# Side-chain replacements in a minibinder against a nucleotide hydrolase

The starting design was a helical minibinder of 65 residues, modelled against a bacterial nucleoside triphosphate pyrophosphohydrolase. All structures and binding effects described here were computed, not measured in a laboratory.

Target sequence: MTAFEEFRGLVAALRGEGGCPWDKKQTLSTLAPYLTEESAEAVEAVAEGDDAHVCEELGDVLLIVSMMARVAEEEGRFSFDDCVKSISEKIIRRHPHVFGDAKFETESEIVDNWKKIKEAEKAGRGEK

Starting binder: GLTIQEKARAAMRGWMVRMLRKALRRVRRNRAERGAASDEEYARVRELRQALIDYGFADALREFQ

Modelled complex:
């Protein structure tokens, strides 16, 4: 079993039978401020240049993201796997020069194409 | 061997301790830089201390003066 699979099992256990009362009462709304806090700590750790601290803070961000996804899944909204599939599909779509047949001669053309794809995605969703 | 529940409980203890350490570091830094931390920063420290007690990790508070 991979370290990541073990980790997902721990997150599930925190909210399951015999788990942590604090974790069991969390919602997306109560967890969201922790994501802001852990992200800021991770940014600070990078600026300090301490690899062990960076590793720790990235793990804390992963914990909050994973717990938020677990909460959403328990509420029948979406899962961690849905989040992963969504970002994977977006990466592929936005990089046709890597994952498709698009050819660009300059970095500027790549960036311009990325912007076009991003704007088309927003138009398709009715994004603000 | 530890059960999954015991492993999960130990991991959460560690995370809550780290969160408290981070909150205390912010208070100390702001006191050093501005002469005081904000009411919100002090309230965060109190909230995290109470969460450790409520979850049964009061022993962890020994490493915080």
């Amino acid at each position: 079993m991979t370290a990541f699979e073990e980790f997902r099992g721990l997150v599930a256990a925190l909210r399951g039978e015999g788990g942590c009362p604090w974790d069991k009462k969390q919602t997306l709304s109560t967890l969201a401020p922790y994501l802001t806090e852990e992200s800021a700590e991770a940014v600070e750790a990078v600026a300090e240049g301490d690899d062990a601290h960076v590793c720790e803070e990235l793990g804390d961000v992963l914990l909050i993201v994973s717990m938020m996804a677990r909460v959403a899944e328990e509420e029948g909204r979406f899962s961690f796997d849905d989040c992963v599939k969504s970002i994977s599909e977006k990466i592929i779509r936005r990089h046709p020069h890597v994952f498709g047949d698009a050819k660009f001669e300059t970095e500027s053309e790549i960036v311009d194409n990325w912007k076009k794809i991003k704007e088309a995605e927003k138009a398709g969703r009715g994004e603000k | 061997g530890l059960t999954i529940q015991e492993k999960a409980r130990a991991a959460m203890r560690g995370w809550m301790v780290r969160m408290l350490r981070k909150a205390l570091r912010r208070v100390r830094r702001n006191r050093a830089e501005r002469g005081a931390a904000s009411d919100e920063e002090y309230a965060r420290v109190r909230e995290l201390r109470q969460a450790l007690i409520d979850y049964g990790f009061a022993d962890a508070l020994r490493e915080f003066q």

The binder's first helix made most of the interface. Its I4, A8 and M12 lay against a target patch including L10 and L14, while its W15 nestled among target W22, Y34, L63 and I64. Further along, binder R18, K22, R25, R26 and R29 formed salt bridges with an acidic surface. From the second helix, R44 reached target Y34 and E37, and Y55 rested on target P21.

Each round was compared with the parent, the best design up to that point.

## Round 1: M12Q/R26K/A51Y

These replacements were disfavored by the calculation. In the parent, M12 touched target L14 and D23, R26 paired with target E41, and A51 grazed target W22. The variant could not be placed reliably, so its contacts offered no explanation.

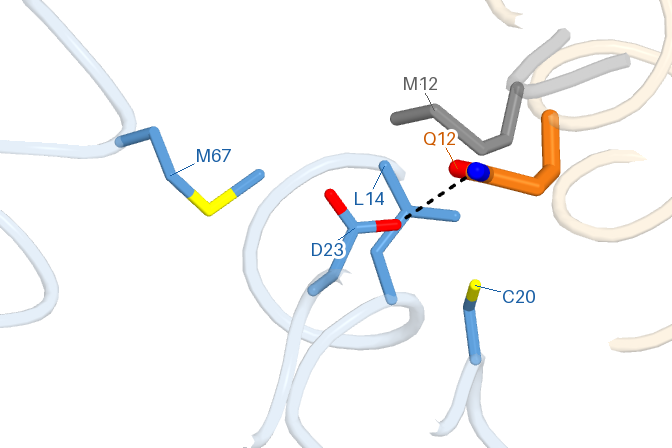
M12Q near target L14, C20 and D23, with the old side chain gray, the new one orange and target residues blue. Here and below, any dashes link polar atoms that lie close in one sampled model; some don't hold up in repeat predictions, and the text doesn't count them.

## Round 2: W15Y/R29K

This pair was predicted to be harmless but brought no gain, and the parent stayed. The smaller Y15 kept the hydrogen bond to target E38 and packing against D60 and L63, while giving up target W22, Y34 and I64. Binder M19 picked up target W22, perhaps compensating, and K29 preserved the salt bridge to target E44.

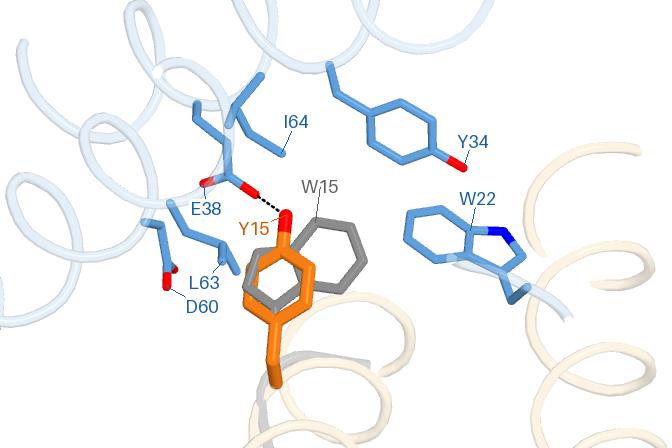
W15Y among target W22, Y34, E38, D60, L63 and I64.

## Round 3: M16F/N30D/E63Q

The trio gave a predicted gain and became the parent. Where M16 had lacked a steady partner, F16 packed against target C20 and W22. Binder positions 30 and 63 made no lasting contact before or after, so the new ring is the likeliest contributor, though it was not tested alone. Binder K7 and E47 also engaged target E6 and W22, respectively.

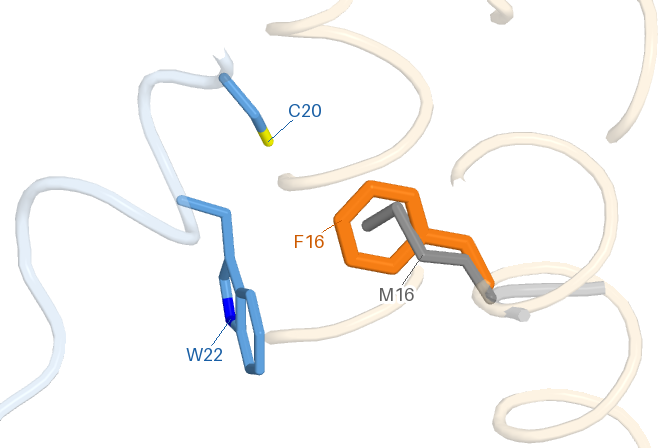
M16F beside target C20 and W22.

## Round 4: A8L/K22N

A large predicted loss followed these replacements, and no dependable pose emerged. Neutral asparagine could not reproduce the salt bridges from binder K22 to target E38, E57 and D60, while leucine may have crowded the spot where A8 met target L14.

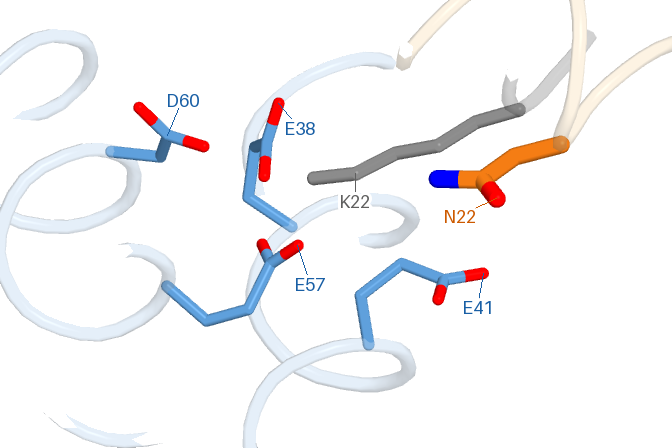
K22N with target E38, E41, E57 and D60.

## Round 5: E47Y/D54M

This second-helix pair underperformed in silico. The parent's E47 hydrogen-bonded to target W22 and Y34, and its D54 brushed target P21. Losing those bonds may have mattered, but the variant's placement was too uncertain to tell.

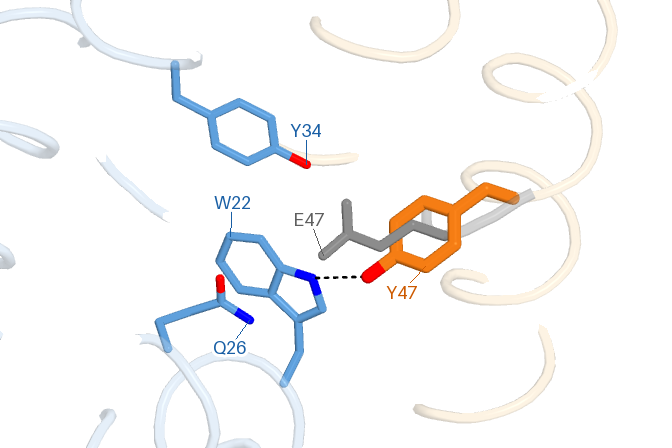
E47Y near target W22, Q26 and Y34.

## Round 6: R18K/R25K

The two lysines were expected to reduce affinity. K18 retained salt bridges to target E56 and D60 and added E57, but K25 lost the link to target E41. Since charge was conserved, lysine's shorter reach at position 25 is a plausible cause.

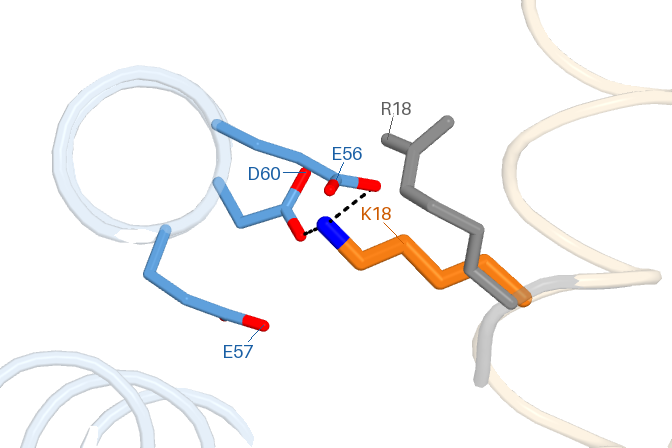
R18K facing target E56, E57 and D60.

## Round 7: A10L/L48M

This pair was strongly favored by the calculation and was carried forward. Binder L48 had touched only target Y34, whereas M48 reached both Y34 and W22. Flexible, sulfur-containing methionine suits aromatic faces, which may explain the gain. Binder position 10 made no steady contact in either form, although an indirect contribution remains possible.

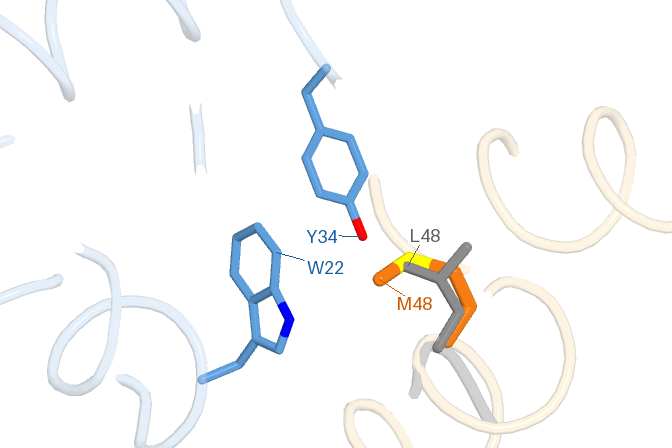
L48M beside target W22 and Y34.

## Round 8: K22R/E47M/Y55M

Together these were predicted to be harmful. R22 traded a salt bridge with target D60 for ones with E37 and E41. M47 still touched target W22 but lost both of the glutamate's hydrogen bonds. Where Y55 had covered target G19, C20 and P21, M55 met only C20.

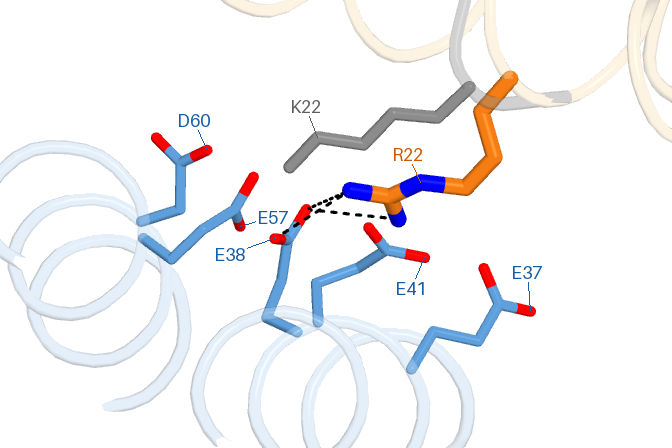
K22R among target E37, E38, E41, E57 and D60.

## Round 9: F16S/R18K/E47A

The calculation strongly disfavored this combination. S16 let go of target C20 and W22, and A47 scarcely reached target W22 and Y34. Because K18 kept its salt bridges, the thinner contact around the target's aromatic rings seems the likelier problem.

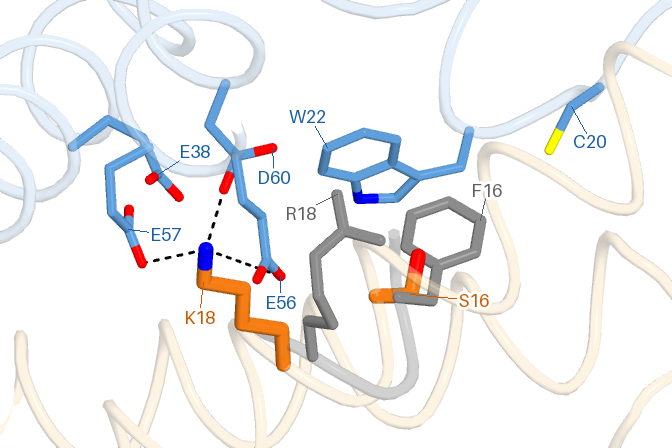
R18K and F16S with target C20, W22, E56, E57 and D60.

## Round 10: M12N/R44F/E47L

This set underperformed badly in silico and yielded no trustworthy pose. It removed a methionine that lay against target L14, W22 and D23, an arginine paired with target E37, and two hydrogen-bond partners of target Y34. Any of these losses could have contributed.

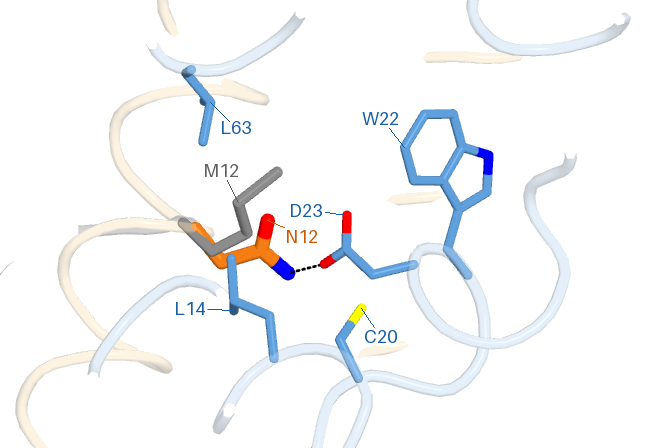
M12N near target L14, W22 and D23.

## Round 11: W15L/R26K/E47N

Affinity was expected to fall sharply with these replacements. The parent's W15 had packed among four hydrophobic target residues and hydrogen-bonded to target D60. Leucine lacks the ring and hydrogen-bond donor that tryptophan and tyrosine share, but with two other replacements and an unresolved pose, the cause remained open.

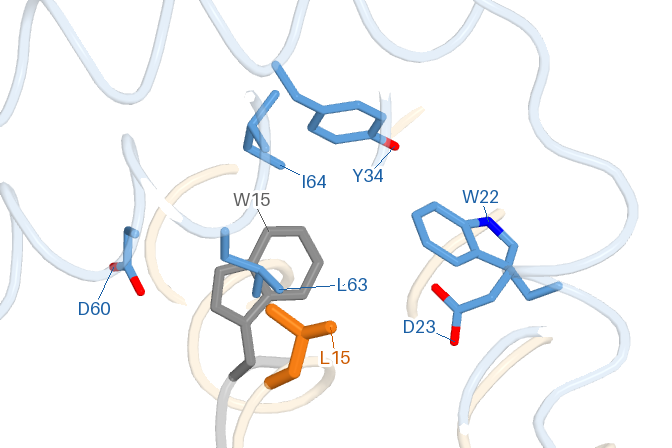
W15L among target W22, Y34, D60, L63 and I64.

## Round 12: K7L/R26N/E47R

The result was a large predicted loss. L7 gave up the salt bridge to target E6, N26 gave up those to target E37 and E41, and R47, with its charge reversed, found no steady partner. Neighboring binder R44 and M48 also lost interactions with target Y34.

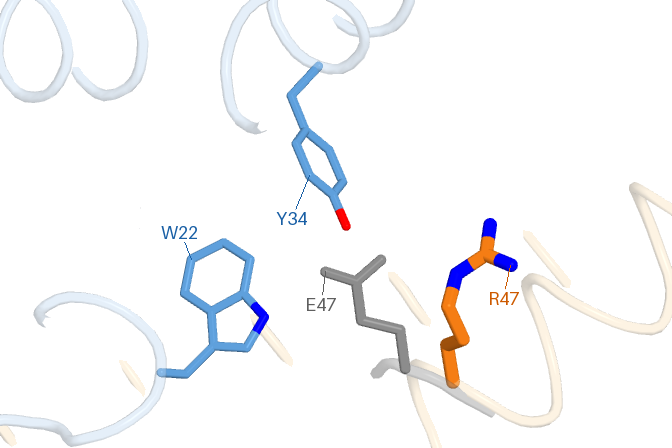
E47R beside target W22 and Y34.

## Round 13: R18K/K22I/R26M

These replacements were predicted to be very harmful. I22 and M26 packed near target Y34 and E37 but could form no salt bridges. The binder shifted, with K18 taking over acidic partners of the replaced residues, while binder I4 and A8 lost packing. Hydrophobic contact appeared a poor substitute for charge here.

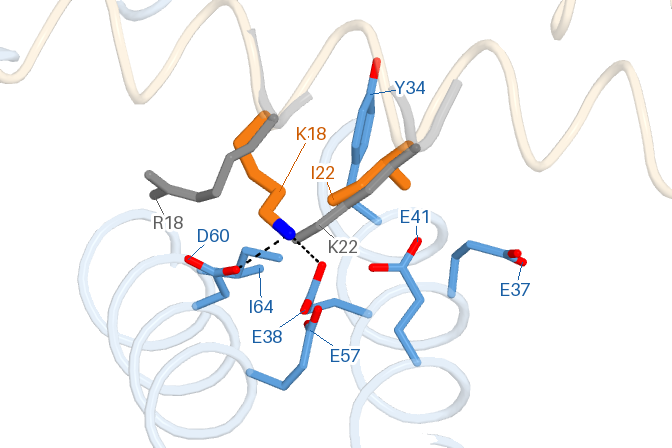
K22I and R18K near target Y34, E37, E38, E41, E57 and D60, with the old binder laid onto the new pose.

## Round 14: I4Y/K22R/E47I

This variant underperformed the parent in silico. Y4 left target G9 and spread over M1, E6 and L10. Binder R22 again missed target D60, and I47 only skimmed target W22, without hydrogen bonds. The polar losses may have outweighed any added packing.

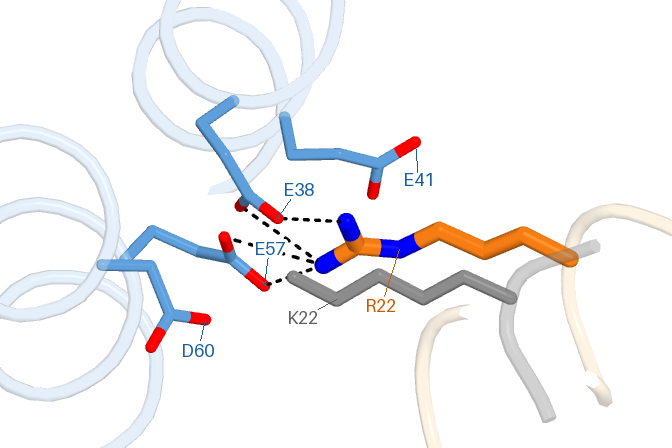
K22R facing target E38, E41, E57 and D60.

## Round 15: K7M/R25P

The pair was heavily disfavored by the calculation. M7 exchanged a salt bridge with target E6 for packing against target L10, and P25 lost target E41. Proline, which lacks a backbone amide hydrogen, may also have disturbed the first helix.

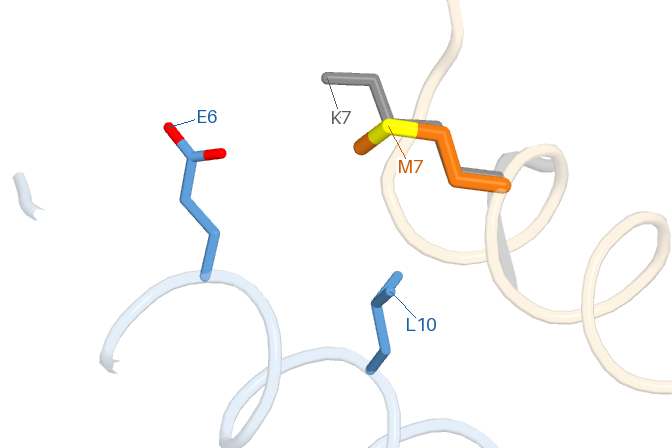
K7M near target E6 and L10.

## Round 16: E47D/M48A

Shortening these two side chains was expected to reduce affinity greatly. Both had contacted target W22 and Y34, and neither successor held a steady contact. Aspartate preserved the charge, suggesting that reach matters at this patch.

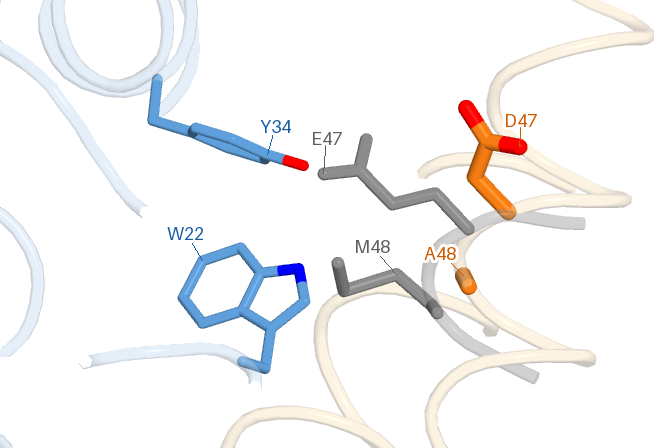
E47D and M48A beside target W22 and Y34.

## Round 17: K7Y/R26F

The two aromatic replacements brought a steep predicted loss. Y7 leaned on target L10 instead of pairing with target E6, and F26 lost target E37 and E41. Binder K22 also dropped its bridge to target D60, so weaker charge pairing is a reasonable explanation.

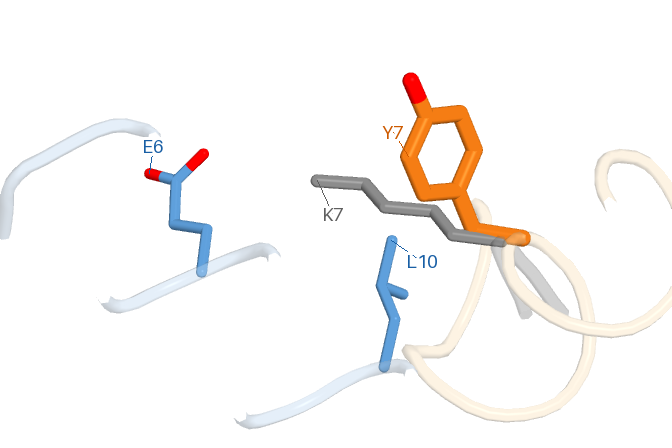
K7Y near target E6 and L10.

## The final design

The best design came from round 7 and carried A10L/M16F/N30D/L48M/E63Q. It far outperformed the starting design in silico, with a confidently predicted interface.

Final binder: GLTIQEKARLAMRGWFVRMLRKALRRVRRDRAERGAASDEEYARVREMRQALIDYGFADALRQFQ

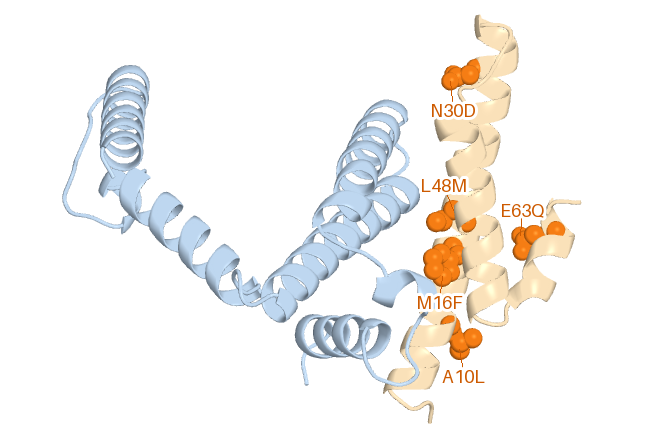
The whole final complex, with the target pale blue, the binder pale orange and side chains that differ from the start as orange spheres.

## What this target wants from a binder

The predictions favored close packing around target W22 and Y34. Phenylalanine at binder position 16 and methionine at 48 each arrived with a gain, though neither was isolated. They joined binder M12 and an aromatic residue at 15, where tyrosine was tolerated alongside R29K. Glutamate at binder position 47 hydrogen-bonded to both target rings, and every variant replacing it fared worse, always in company with other replacements.

Against the target's acidic surface, the predictions favored positive side chains: lysine at binder positions 7 and 22, arginine at 18, 25, 26 and 44, and either at 29. Binder I4, A8 and Y55 supplied further packing.

The disfavored combinations suggest avoiding neutral or hydrophobic residues in place of salt bridges, short side chains at binder positions 16, 47 and 48, and proline within the first helix. Even exchanges between lysine and arginine deserve care, since they often changed which target acids were reached.